# A minibinder on the helical face of a NADAR domain

The surface covered here belongs to a NADAR domain-containing protein from Actinomycetes. It centres on a short helix, bordered by the following loop and by both ends of the target chain. A 69-residue minibinder lies across it with its first and third helices.

Target sequence: MSTTAQIDNFLGEYRFLSNFYPHTIIGAHGIQYPTAEAASQAGKTTDRRERERIAAASTPNEAKRLGQKVTLIPGWNERGRHVVMRAVLRAKFSDPELASRLVLTGEATLVEGNSWHDQFWGDCRCRGSACERVGENWLGQYLMALRMELAG

Starting binder: SLTEMALKYAKDHAEEAKGSPRMEKAFKKFRKKLAKIIKNKQPKKFFALLQEFNKDFNEAKEADEAEAQ

This is the structural model for those sequences.
């Protein structure tokens, strides 16, 4: 196939792949999160006041900052972040337009390239000594798995 | 835009379909329906069309592979 082999930045026409992309995610108890970032950060806690505060954040950066301060559910680092991210992405891509755009990326490898040292969700390209290893890119991996499911 | 992405997707599949009558038939059906959706400005129908095409195209590939055995 003579298609794009890799999409390694979620900018421009691929901005919709980013957790910061504006798209409402409806979570538990009908709380509406303006981005996948907010929805995933809220998944760190069972405290409704903390979740509502995150949902009301004016930017995804503020949602992320508030998410650093919540009371974490047990096992967040080991399991919770994986379960929550997959659920959030399924909710996001239940929208037919976004689902279409994801499927239309074809067979391209999806990588969240970044410069903020996130080696778990993406792959940091800063070339610093702490980022010499290829990032785990769990966001990209989950997006590619979901693309396969949606393509039918 | 979604239309630009869809046109690229169609072009890539046309290249893959070369030499397979079954895959070319699935692609021709997809192209006709896509043109109609664009002409009639019916973007809400696009996801269902895309799923139909992927099913048809993969079934065509499986049938070609079964004949090769």

All structures and binding changes come from computational prediction, with no laboratory measurement. Each step makes one mutation in the template, meaning the best design so far, and is judged against it.

## The central target helix and its rim

The first step is L50F, on binder helix 3, where leucine rests against target S100, V103 and L104. Under L50F, the interface is predicted to become far weaker. The variant has no reliable bound arrangement, so its contacts cannot be read. Leucine probably fits this surface closely, leaving too little room for a rigid aromatic ring.

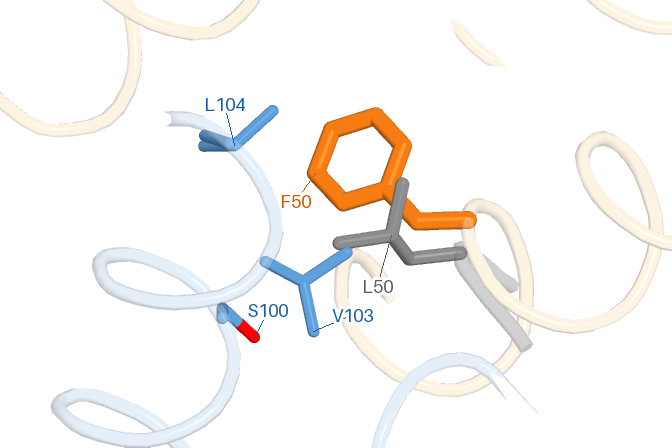
L50F beside target S100, V103 and L104, with the old side chain in gray, the new one in orange and target residues in blue. Dashes in these pictures mark polar contacts in a single prediction; the discussion ignores those that don't recur across predictions.

F46N replaces a phenylalanine one turn earlier, which leans on target S100 and L104. The model estimates that this mutation greatly diminishes binding. It no longer places the binder with confidence. A short, polar amide presumably cannot supply the nonpolar bulk needed beside binder L50.

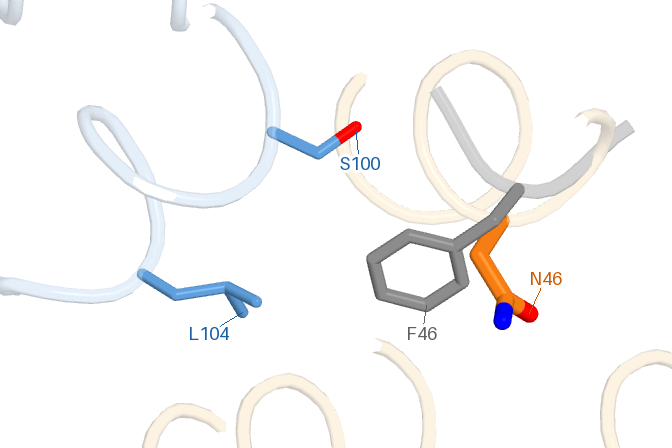
F46N, overlaid on the template's pose, with target S100 and L104.

On binder helix 1, L2R changes a leucine that only grazes target S100, R101 and L104. The predicted affinity conferred by L2R falls far below that of the template. No dependable complex emerges. Bringing a positive charge close to target R101 may be unfavorable, as may losing a nonpolar side chain near L104.

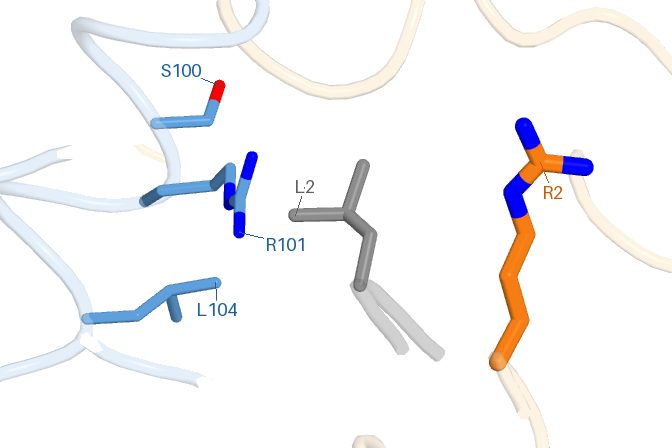
L2R, overlaid on the template's pose, with target S100, R101 and L104.

L2F exchanges the same lightly contacting leucine for an aromatic residue. Computed against the template, the outcome is strongly negative for binding. The binder's placement is again uncertain. Since phenylalanine is uncharged and hydrophobic, shape seems to matter here too, although leucine's faint contacts do not explain so large an effect.

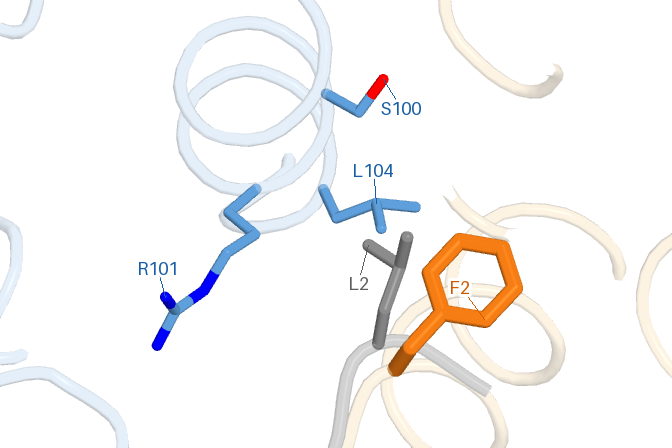
L2F with target S100, R101 and L104.

Back on helix 3, F47Q alters a phenylalanine that lies against target P96, A99 and L150. Under F47Q, the modelled interface becomes weaker. The prediction offers no trustworthy position for the glutamine. All three target residues are nonpolar, so an amide is probably a poor partner for them.

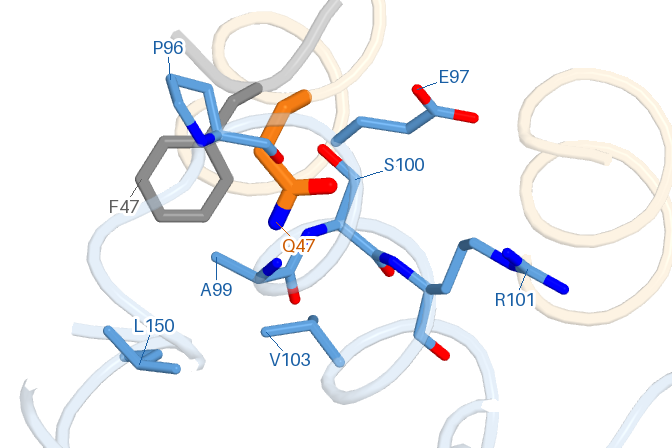
F47Q, overlaid on the template's pose, with target P96, E97, A99, S100, R101, V103 and L150.

F47H puts a smaller, polar ring in place of that phenylalanine on P96, A99 and L150. The model estimates that binding hardly changes, and the starting design remains the template. Histidine keeps the contact with target A99 and hydrogen bonds to the backbone of L150, while a backbone hydrogen bond links it to S100. These bonds may offset the packing lost at P96 and L150.

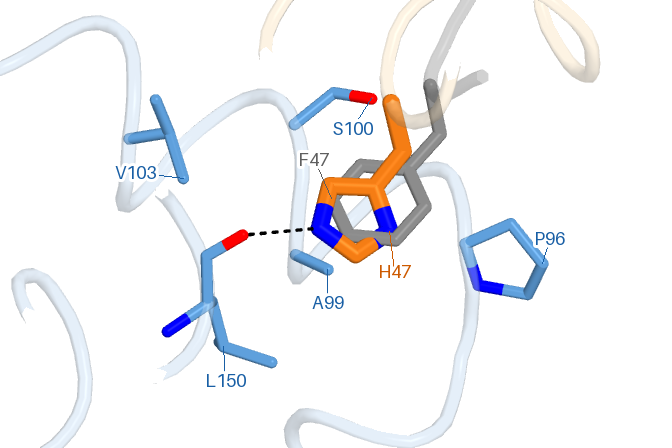
F47H with target P96, A99, S100, V103 and L150.

## Helix 3 and the target's C-terminal end

N58R changes an asparagine farther along binder helix 3 that has no lasting contact with the target. The predicted affinity conferred by N58R exceeds that of the template, and the mutation is carried forward. Arginine forms a hydrogen bond to the backbone of target G152, while binder N54 stops packing against target A151. The longer side chain probably spans a gap that asparagine cannot.

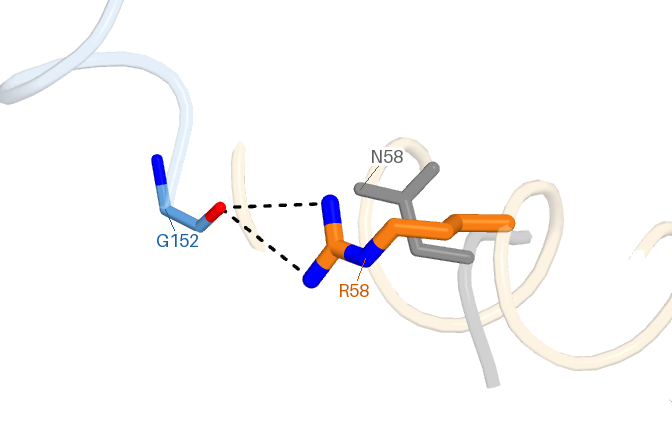
N58R with target G152.

F47L revisits the phenylalanine that, in this template, contacts target P96, A99, S100 and L150. Computed against the template, the outcome is positive for binding, so the template becomes F47L/N58R. Leucine sits on target A99 and makes a backbone hydrogen bond to S100, while neighbouring binder F46 loses its packing on S100 and L104. Reduced packing does not itself explain a gain, but a compact nonpolar residue may let the helix seat better without the polarity of glutamine or histidine.

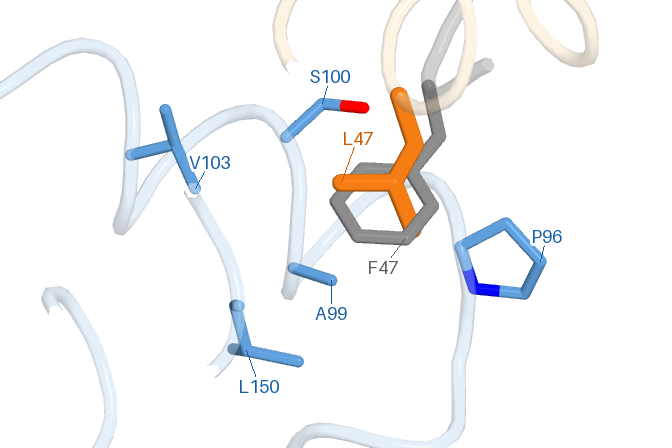
F47L with target P96, A99, S100, V103 and L150.

## The helix 1 face

Y9H changes a binder tyrosine that covers target L104 and the loop residue G106. Under Y9H, the interface is expected to become much weaker. Histidine still touches L104 but no longer G106, and the hydrogen bond from binder R58 to target G152 disappears. Glycine has no side chain and lets a broad ring approach the backbone closely, so tyrosine's reach may help hold the whole binder in position.

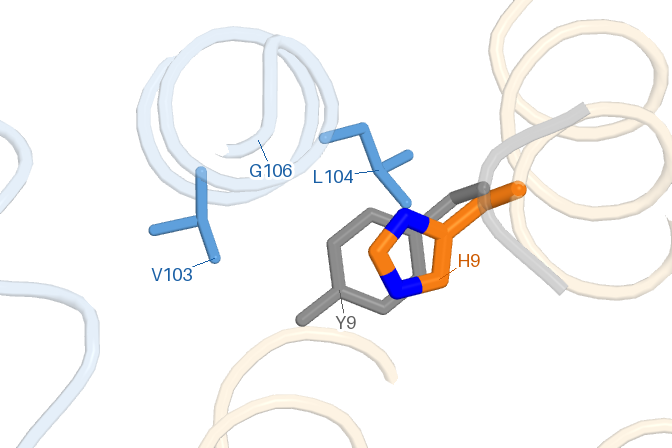
Y9H with target V103, L104 and G106.

Y9N swaps the same tyrosine on L104 and G106 for a small amide. The model estimates that this sharply diminishes binding. It finds no convincing placement for the binder. Together with the histidine result, this suggests that the site needs a large aromatic surface, for which smaller polar groups are no substitute.

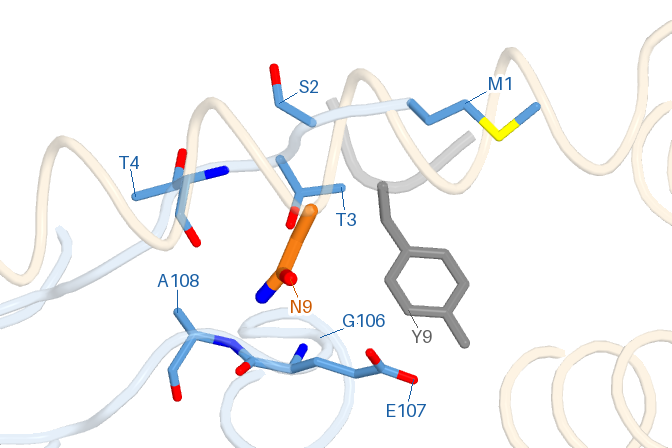
Y9N, overlaid on the template's pose, with target M1 to T4 and G106 to A108.

L2M replaces the leucine near the binder's N terminus, which now rests on target R101. The predicted affinity conferred by L2M roughly equals that of the template, and leucine stays. Methionine touches both target E97 and R101, but binder K8 loses a hydrogen bond to target T4, and binder D12 leaves target T3. These changes may cancel. A flexible, uncharged chain apparently fits where arginine and phenylalanine do not.

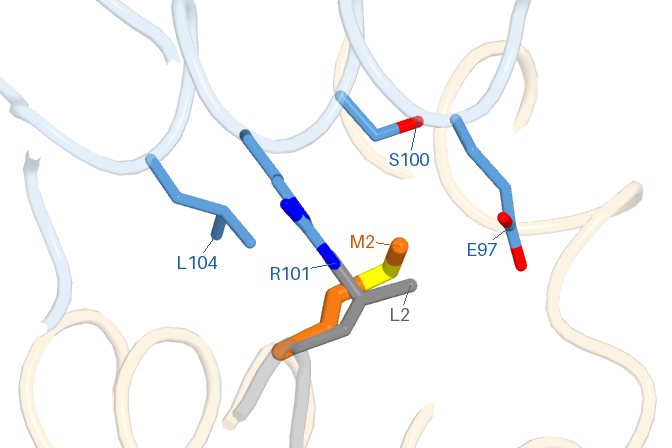
L2M with target E97, S100, R101 and L104.

D12T alters the binder aspartate that lies against target T3. Computed against the template, the outcome is essentially flat for binding, and the mutation is not kept. Threonine makes no persistent target contact, and the bond between binder K8 and target T4 is again absent. These links to the target's N-terminal segment therefore seem to contribute little.

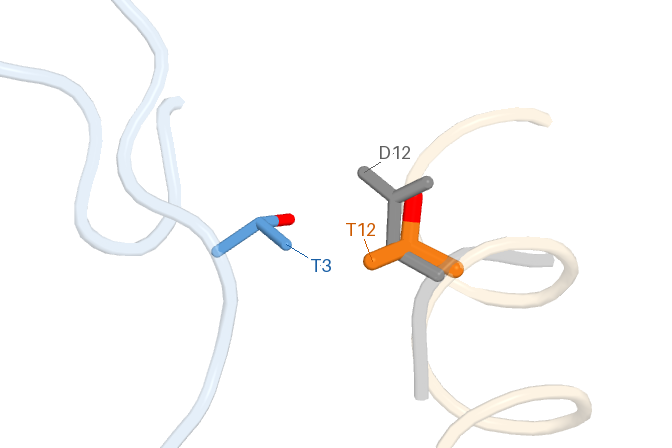
D12T with target T3.

## The start of helix 3

F46M changes a binder phenylalanine that, since F47L, only brushes target S100. Under F46M, the predicted interface becomes far stronger, and the template is now F46M/F47L/N58R. Methionine packs against S100. Its flexible chain may settle where a rigid ring fits awkwardly, while keeping the nonpolar bulk that asparagine lacks. This modest change in contact only partly accounts for the size of the gain.

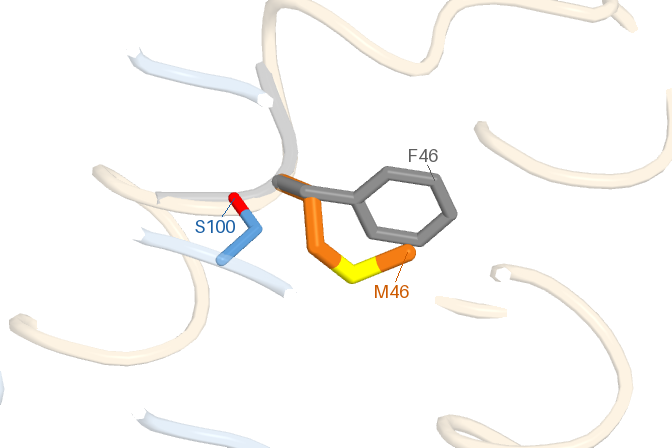
F46M with target S100.

A48P replaces a binder alanine that makes no regular contact with the target. The model estimates that binding stays about the same, so alanine is retained. Proline does not engage the target either. It often disrupts helices, but is probably tolerated here because it falls near the beginning of one, where fewer backbone amides need hydrogen bonds within the helix.

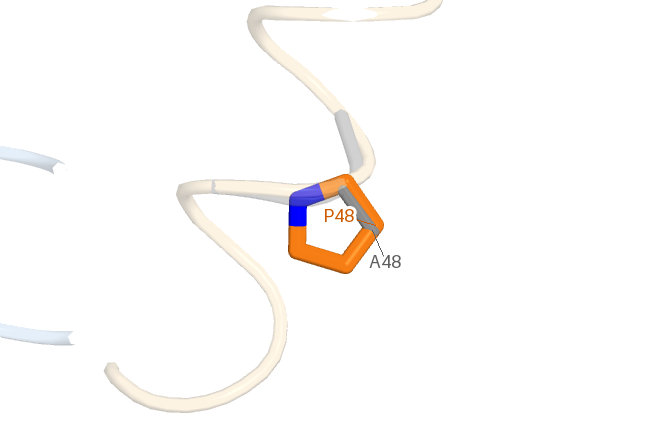
A48P, with no target residue near enough to be drawn.

M46Y puts tyrosine in place of the methionine resting on target S100. The computed affinity conferred by M46Y trails that of the template. Tyrosine only skims S100, much as phenylalanine does once L47 is present. This supports the idea that a pliable chain suits the spot better than an aromatic ring.

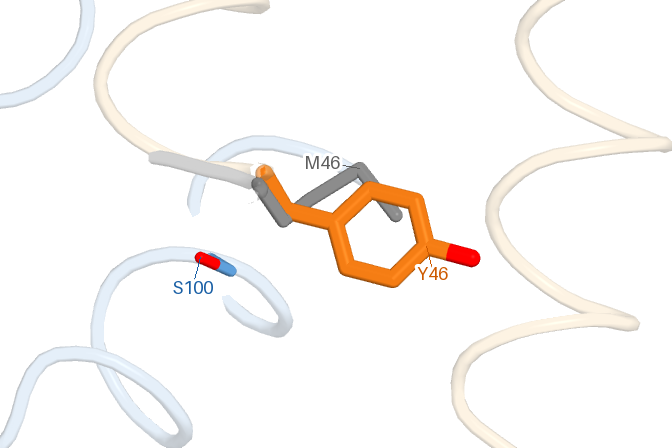
M46Y with target S100.

## The target's N-terminal edge

E15Y changes a glutamate on binder helix 1 that lightly touches target M1 and S2. Computed against the template, the outcome is negative for binding. Tyrosine finds no stable partner on the target. Glutamate may suit this peripheral position or support the binder's own helix, but the contacts leave the cause unclear.

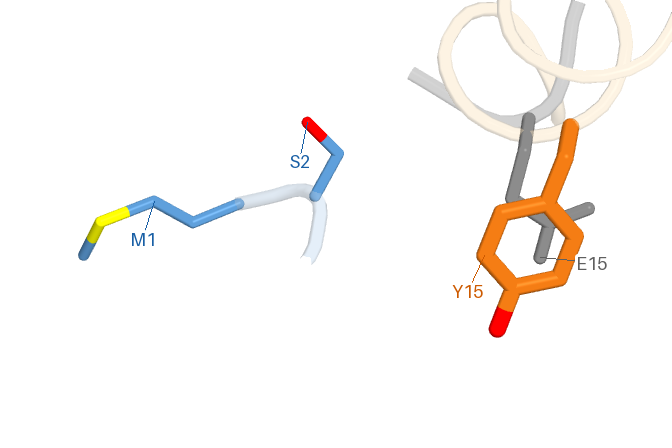
E15Y with target M1 and S2.

## The whole interface

The best design of the series is F46M/F47L/N58R. Its complex is modelled with confidence, and its predicted binding ranks far above that of the starting binder.

Final binder: SLTEMALKYAKDHAEEAKGSPRMEKAFKKFRKKLAKIIKNKQPKKMLALLQEFNKDFREAKEADEAEAQ

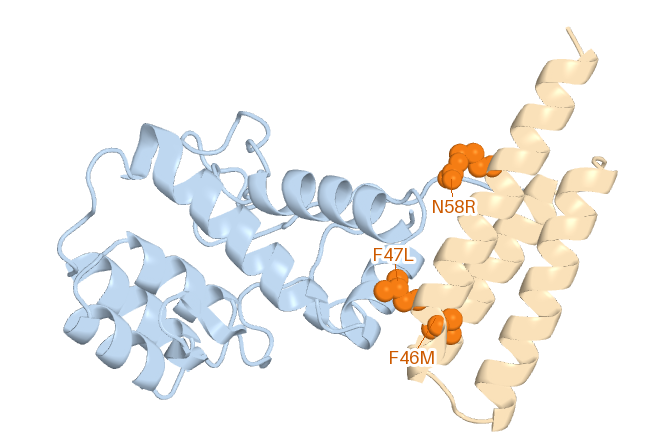
The final complex, with the target in pale blue, the binder in pale orange and the side chains of F46M/F47L/N58R as orange spheres.

The predictions favor a binder that covers the target helix from A99 to L104 with well-fitted nonpolar side chains. On binder helix 3, that means flexible methionine at 46 against S100, leucine at 47 against A99, and leucine at 50 across S100, V103 and L104. On helix 1, they favor tyrosine at 9, spanning target L104 and G106, and leucine or methionine at 2, beside R101. Binder M5 contacts target Y14, F16, R101 and L104, and binder A6 also meets L104, though neither position is varied here.

At the target's C-terminal end, the predictions favor polar side chains long enough to reach the backbone. Binder Q51, N54 and R58 hydrogen bond to target L150, A151 and G152 respectively, with only the arginine tested by a mutation. Contacts with target T3 and T4 appear dispensable.

The choices to avoid, by the same predictions, are phenylalanine at binder positions 2 and 50, arginine at 2, smaller polar residues at 9, tyrosine at 15, asparagine at 46 and glutamine at 47. Aromatic rings at 46 and 47 also rank below methionine and leucine respectively, so on this surface fit appears to count for more than size.